Residue replacements in a minibinder against a bacterial toxin-antitoxin system protein

The target was a bacterial toxin-antitoxin system protein: MKKDFQAWHKKKEQVNDVEKRPFFHEREIWFCHLGANVGFEQDGVGEDFQRPIVIIRKFNNDICWVIPLSKTKKRNKYYFAFQFDAITTSVAILSQIRLLDAQRLSRRIGEMNKEEFRGLINKIKALLP

The starting binder was: GEEEEERRARMLADILVFFAVEENGGDVDAAQRRLMAELREKGISERVQSSVRKEFRRLRASQ

Folding the sequences together gives this model.
């Protein structure tokens, strides 16, 4: 699928011009401007190149590690499924972990509960040699 | 409580709408028709359905 890198470039400049970063915390779920990325790297969708992510590590008020969320049916050591209720399963794709500046965070939509988050973190740790 | 349930319903609605729009290639009308039909078929609470309708309205207004 063709990716609109030129449109993302313009949006990325706008995102970089954001002067005030939101307050954010680990376990929170946000829409973020993930952008148009290379190959199988996860992209944002729509004109704002957004996708929900979960914040797994906050290093300071500027920098965090995040994992994008998807609706994939895949279930193996690279995928962590969780549910808010009986309707749908959101899946954190662990191999798509990445660094983001908080300027990319657009809207907070909720948080994972502590038990789910602990499970997610344990699965991430298990991927490290 | 009621405030926590409302927050979770809105969070769920935000994610449901996102996935529905993505699954339908950005076609907001098709996404809404299909998602609302699925929610009704599965007997999903009116709180969630209302939140989903609100999110679709917000999405259209932002265009």
């Amino acid at each position: 699928m063709k990716k609109d890198f030129q449109a993302w470039h313009k949006k990325k400049e706008q995102v970089n011009d954001v002067e005030k970063r939101p307050f954010f915390h680990e376990r929170e779920i946000w829409f973020c401007h993930l952008g148009a990325n290379v190959g199988f790297e996860q992209d944002g969708v729509g004109e704002d190149f957004q996708r929900p992510i979960v914040i797994i590590r906050k290093f300071n008020n500027d920098i965090c590690w995040v994992i994008p969320l998807s609706k994939t049916k895949k279930r193996n050591k690279y995928y962590f499924a969780f549910q808010f209720d009986a309707i749908t399963t959101s899946v954190a794709i662990l191999s798509q972990i990445r660094l983001l500046d908080a300027q990319r965070l657009s809207r907070r939509i909720g948080e994972m509960n502590k038990e789910e988050f602990r499970g997610l973190i344990n699965k991430i740790k298990a991927l490290l040699p | 409580g009621e405030e926590e349930e409302e927050r979770r319903a809105r969070m769920l609605a935000d994610i449901l709408v996102f996935f529905a729009v993505e699954e339908n290639g950005g076609d907001v009308d098709a996404a809404q028709r299909r998602l609302m039909a699925e929610l009704r078929e599965k007997g999903i609470s009116e709180r969630v359905q209302s939140s989903v309708r609100k999110e679709f309205r917000r999405l259209r207004a932002s265009q």

All structures and outcomes here were computed by structure prediction, and none was measured in an experiment.

The first mutant, p.Phe19Val + p.Glu22Ser, changed the binder's first helix. Phe19 had rested against the target's Leu69, Ser70 and Lys71, while Glu22 had touched target Val45 and formed a salt bridge with target Arg51. Computed binding went down sharply from the start, and no reliable complex was predicted. The smaller side chains probably gave up both packing and charge pairing, though their effects could not be separated.

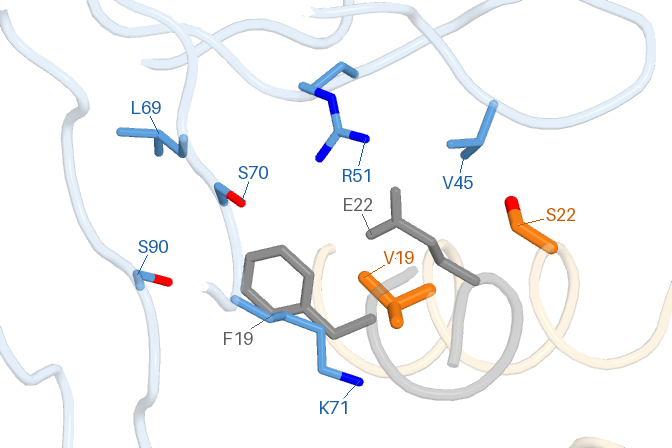
The p.Phe19Val + p.Glu22Ser sites, with old side chains gray, new ones orange, and target residues including Val45, Arg51 and Lys71 blue. Dashes in these pictures mark polar contacts in a single prediction; the text goes by what most predictions agree on, which may be fewer bonds.

In p.Met11Val + p.Phe18Asp, the binder's methionine had contacted target Phe84, Ile109 and Gly110, and its phenylalanine target Phe31, Val45, Arg51 and Pro52. This mutant ranked far lower than the start, with its placement uncertain. Burying a carboxylate in that largely nonpolar patch would be costly, but Val11 may also have contributed.

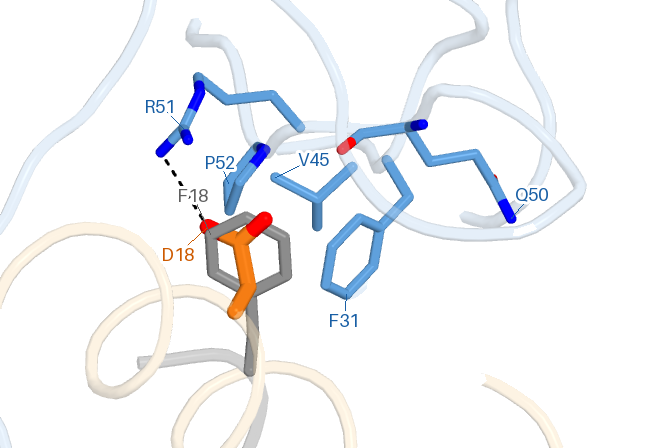
The p.Phe18Asp replacement beside target Phe31, Val45, Arg51 and Pro52.

The mutant p.Met11Lys changed only the methionine lying against target Phe84, Ile109 and Gly110. Computed binding went up, making this the best design so far. Lys11 kept the Ile109 contact but sat near the target's like-charged Arg108, so its own contacts did not explain the gain. Changes elsewhere may have helped: binder Asp14 now touched target Phe31, and binder Arg58 no longer lay close to target Arg107.

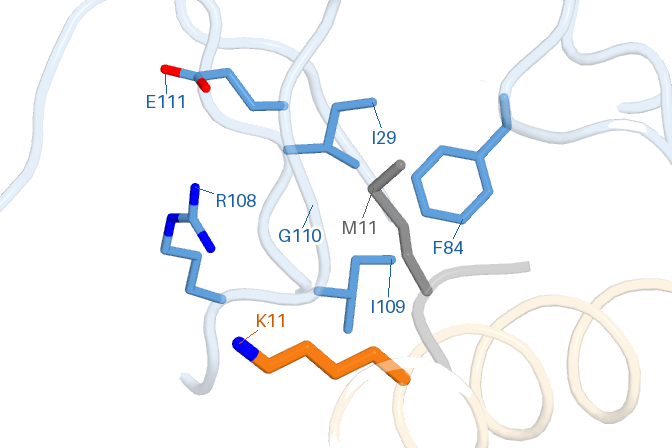
The p.Met11Lys replacement with target Phe84, Arg108 and Ile109.

With Lys11 carried forward, p.Phe19Arg replaced the ring that now met target Pro52, Leu69, Ser70 and Lys71. It ranked far lower and gave no dependable binding position. A positive charge beside target Lys71 was a plausible cause.

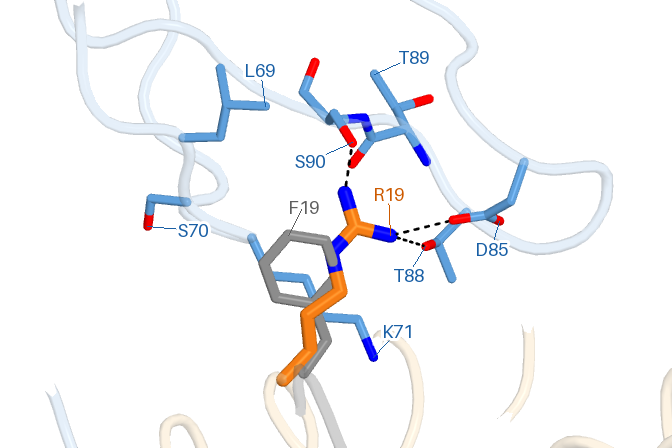
The p.Phe19Arg replacement near target Leu69, Ser70, Lys71 and Thr88.

Next came p.Leu12Met + p.Leu16Val, also on the first helix. Leu12 had covered target Phe84, Asp85 and Ile87, and Leu16 target Ile87 and Thr88. Computed binding went down. Met12 no longer reached Phe84, Val16 lost Thr88, and binder Asp14 lost target Phe31. The leucines apparently fitted this surface better than an alternative pair that was also hydrophobic.

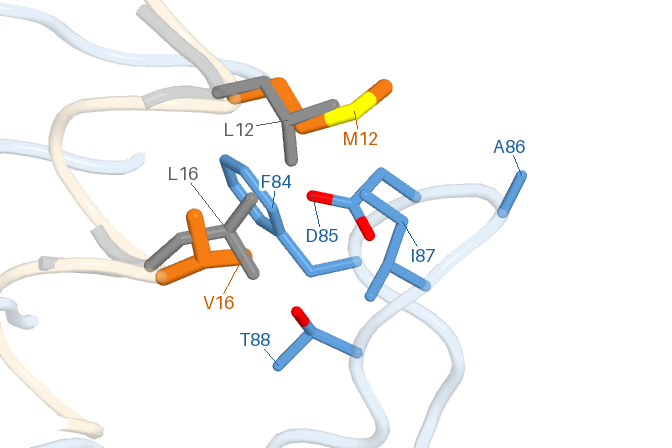
The p.Leu12Met + p.Leu16Val sites along target Phe84, Asp85, Ile87 and Thr88.

The mutant p.Glu22His + p.Ile44Glu replaced the glutamate paired with target Arg51 and a binder loop isoleucine touching target Ile87. It ranked much lower, without a well-defined complex. Loss of the salt bridge, a new charge beside a hydrophobic residue, or both could have been responsible.

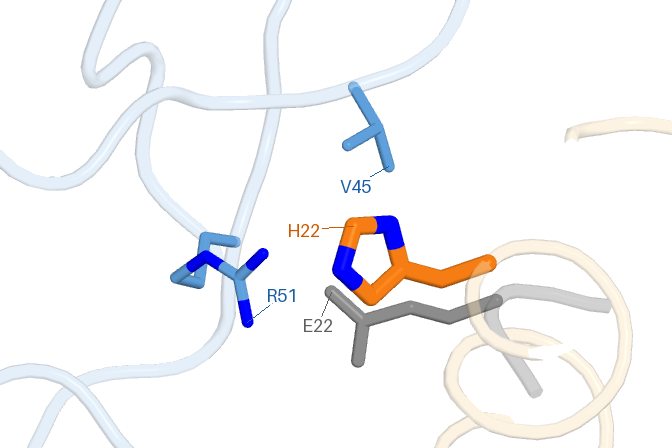
The p.Glu22His replacement with target Val45 and Arg51.

In p.Asp14Val, the original first-helix aspartate had touched target Phe31 and formed a salt bridge with target Arg107. The mutant ranked lower than the best design so far. Valine lay against both residues but could not pair with the arginine's charge, and binder Arg58 again came close to that arginine. Packing alone seemed a poor substitute for the salt bridge.

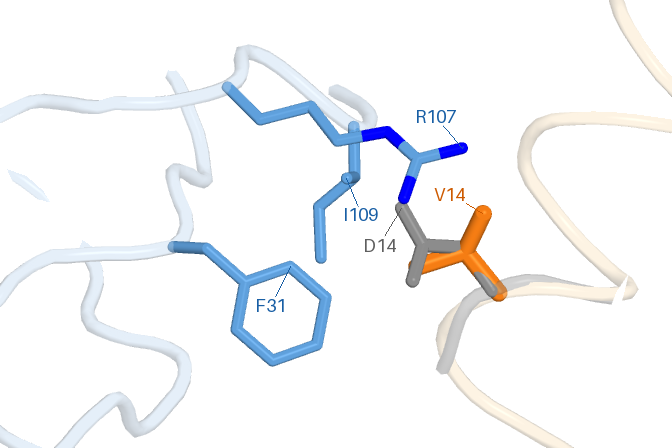
The p.Asp14Val replacement among target Phe31, Arg107 and Ile109.

The replacement p.Leu12Ala shortened the leucine spanning target Phe84, Asp85 and Ile87. Computed binding went down. Alanine retained only Asp85, and although binder Val48 picked up a contact with Ile87, this apparently did not make up for the leucine's hydrophobic reach.

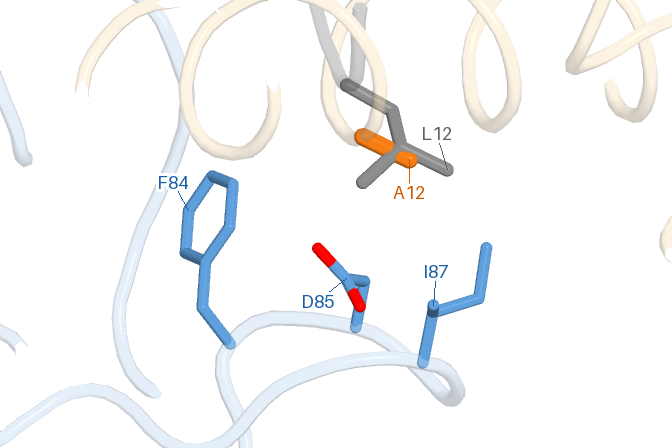
The p.Leu12Ala replacement facing target Phe84, Asp85 and Ile87.

With p.Asp14Gly, the side chain that met target Phe31 and Arg107 was removed altogether. This mutant ranked lower. Glycine only grazed Phe31, while binder Glu55 paired with Arg107 and binder Arg58 lay near it too. The lost aspartate bridge probably mattered, and glycine may also have loosened the helix.

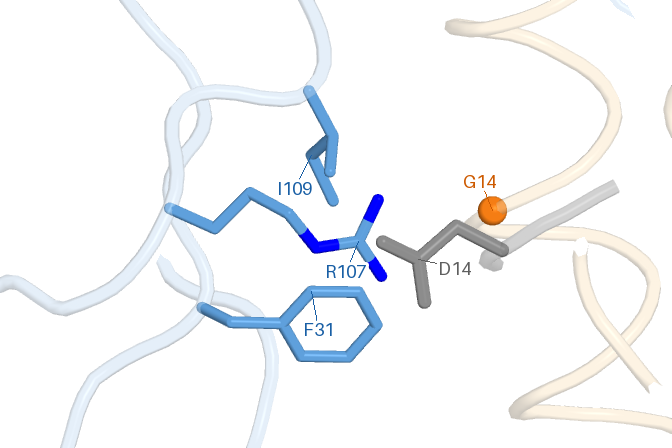
The p.Asp14Gly site with target Phe31, Arg107 and Ile109.

The mutant p.Asp14Asn put a neutral amide of similar size in place of the same aspartate, between target Phe31 and Arg107. Again computed binding went down. Asn14 hydrogen-bonded to Arg107 and touched target Ile109, and binder Glu55 formed a salt bridge with Arg107. Taken with valine and glycine, this suggested that the negative charge was needed at binder position 14 itself.

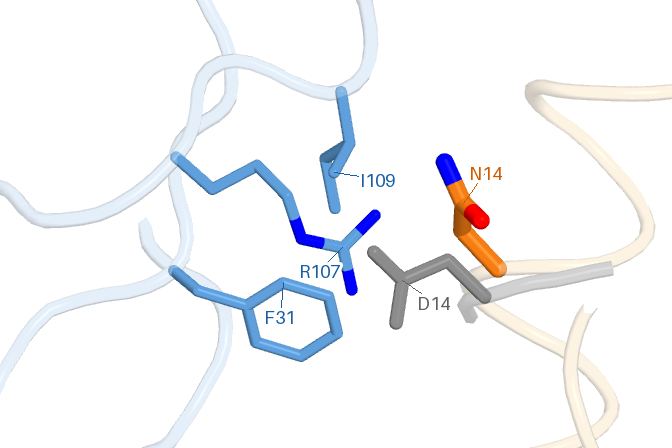
The p.Asp14Asn replacement beside target Phe31, Arg107 and Ile109.

In p.Phe18Tyr + p.Ile44Leu, the binder's ring had sat among target Phe31, Val45, Arg51 and Pro52, and its loop isoleucine against target Ile87. The pair ranked lower. Both new residues kept those contacts, and Tyr18 also touched target Gln50 and hydrogen-bonded to its backbone. However, binder Leu12 lost target Phe84 and binder Leu16 lost target Thr88, so a local gain may have come at the expense of packing further along the helix.

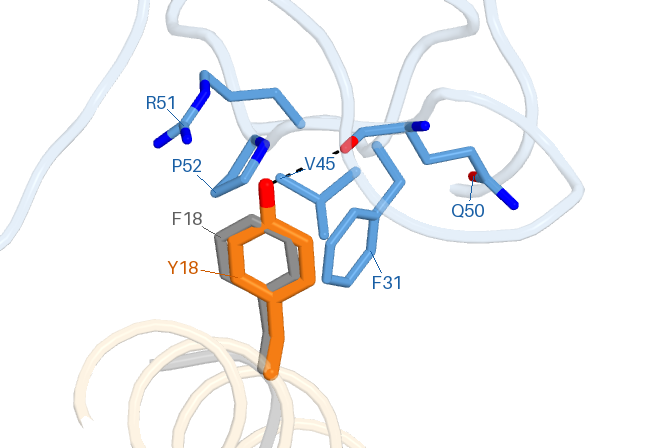
The p.Phe18Tyr replacement with target Phe31, Val45, Gln50, Arg51 and Pro52.

On the binder's second helix, p.Lys42Arg replaced a lysine that only brushed target Ile87. It ranked higher and became the best design so far, carrying both Lys11 and Arg42. The arginine hydrogen-bonded to the backbone of Ile87. Since the charge was unchanged, the reach and hydrogen-bonding geometry of its guanidinium group were the likely advantage.

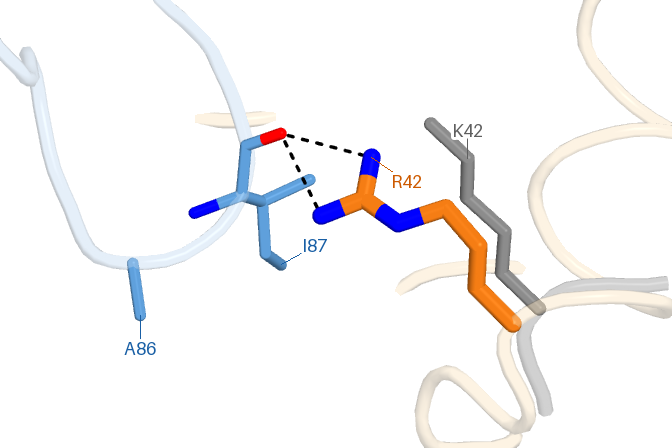
The p.Lys42Arg replacement near target Ala86 and Ile87.

The mutant p.Arg42Ala then exchanged that arginine, bonded to the target's Ile87 backbone, for alanine. Computed binding went down steeply. Ala42 made no consistent contact with the target, as expected if this position needed a long hydrogen-bond donor.

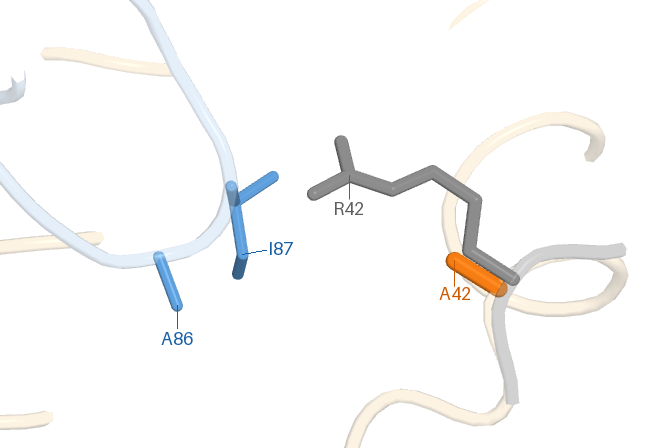
The p.Arg42Ala replacement with target Ala86 and Ile87.

In p.Leu12Ala + p.Phe19Glu, the leucine had contacted target Phe84, Asp85 and Ile87, and the phenylalanine target Leu69, Ser70, Lys71 and Ser90. The mutant ranked far lower and could not be placed reliably. Ala12 had already been unfavorable alone in an earlier design. Glu19 may have added the cost of partly burying a charge, even with Lys71 nearby, but its share was not isolated.

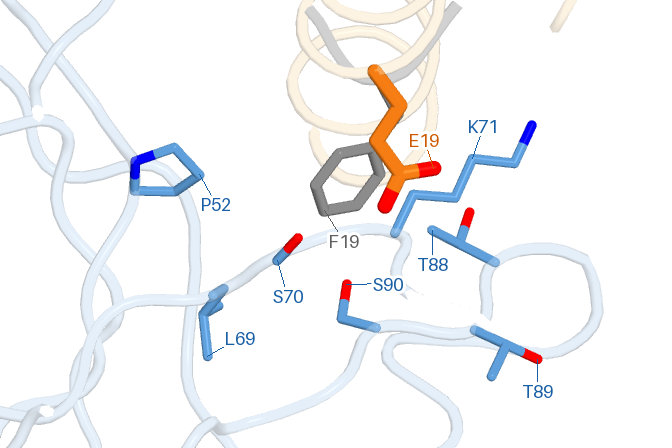
The p.Phe19Glu replacement near target Leu69, Ser70, Lys71 and Ser90.

The replacement p.Arg42Phe put an aromatic ring where arginine had bonded to the backbone of target Ile87. Computed binding went far down, leaving no trustworthy arrangement of the complex. Phenylalanine's side chain cannot donate that hydrogen bond, and bulk alone appeared insufficient.

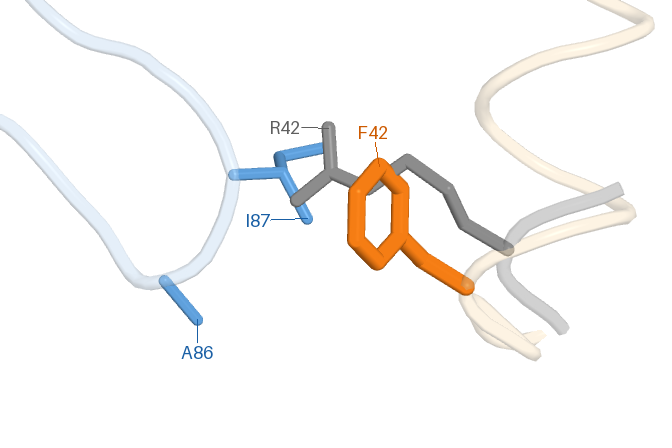
The p.Arg42Phe replacement beside target Ala86 and Ile87.

Back on the first helix, p.Ile15Leu + p.Phe19Gln changed an isoleucine touching target Pro52, Phe84 and Ile109, and the ring against target Leu69, Ser70, Lys71 and Ser90. This mutant ranked higher, and both replacements entered the best design so far. Leu15 kept the isoleucine's partners and added target Thr88. Gln19 lay against Lys71 and Thr88, hydrogen-bonding to Thr88 and to the backbone of target Thr89, while binder Glu23 gained a salt bridge with Lys71. An aromatic ring was therefore dispensable at position 19 in this combination. A neutral amide plausibly suited this polar edge of the target, though neither replacement could be credited alone.

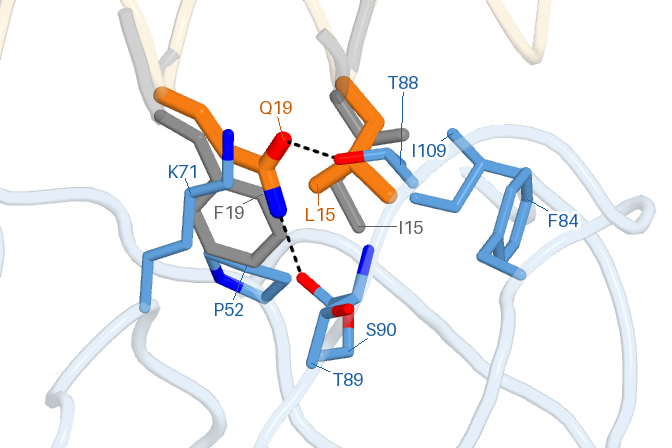
The p.Ile15Leu + p.Phe19Gln sites with target Pro52, Lys71, Phe84, Thr88 and Thr89.

The mutant p.Leu15Arg + p.Ile44Val replaced the leucine set among target Pro52, Phe84, Thr88 and Ile109, and the loop isoleucine, by now only in glancing contact with target Ile87. It ranked far lower, with no convincing placement. Introducing a charge into the leucine's mostly hydrophobic surroundings was the likelier cause, although the replacements were not tested apart.

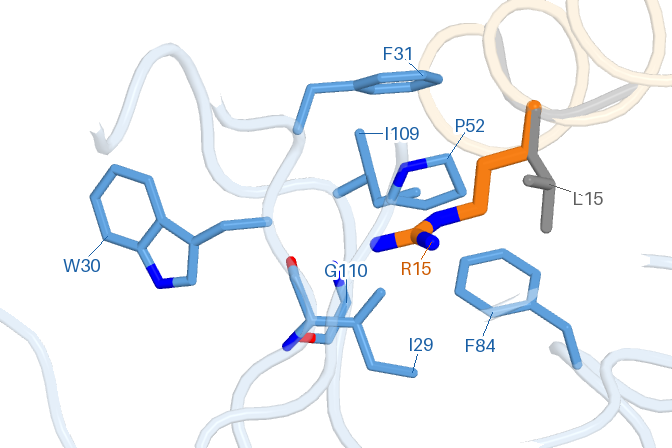
The p.Leu15Arg replacement laid onto the earlier design's pose, with target Phe31, Pro52, Phe84 and Ile109.

The best design overall, p.Met11Lys + p.Ile15Leu + p.Phe19Gln + p.Lys42Arg, ranked far higher than the start and had a confidently predicted interface. Its sequence was: GEEEEERRARKLADLLVFQAVEENGGDVDAAQRRLMAELRERGISERVQSSVRKEFRRLRASQ

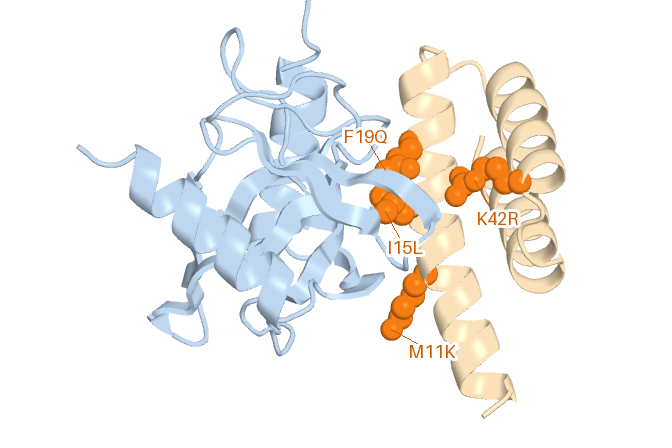
The whole final complex, with the target pale blue, the binder pale orange, and side chains differing from the start as orange spheres.

The predictions favored an interface carried mainly by the binder's first helix. Its hydrophobic face used leucines at 12, 15 and 16 to cover the target around Phe84, Ile87 and Ile109, and phenylalanine at 18 against target Phe31, Val45, Arg51 and Pro52. Around this face they favored aspartate at 14 for target Arg107, with glutamates retained at 22 and 23 for target Arg51 and Lys71. Lysine was preferred to methionine at binder position 11, for uncertain reasons. Glutamine at 19, in company with Leu15, and arginine at 42 on the second helix supplied hydrogen bonds to the target strand from Ile87 to Thr89.

The predictions disfavored shortening binder Leu12, neutralizing Asp14, putting arginine at 19, or replacing Arg42 with alanine or phenylalanine. Less directly, the paired replacements argued against charges at binder positions 15 and 18, glutamate at 19, and giving up Glu22.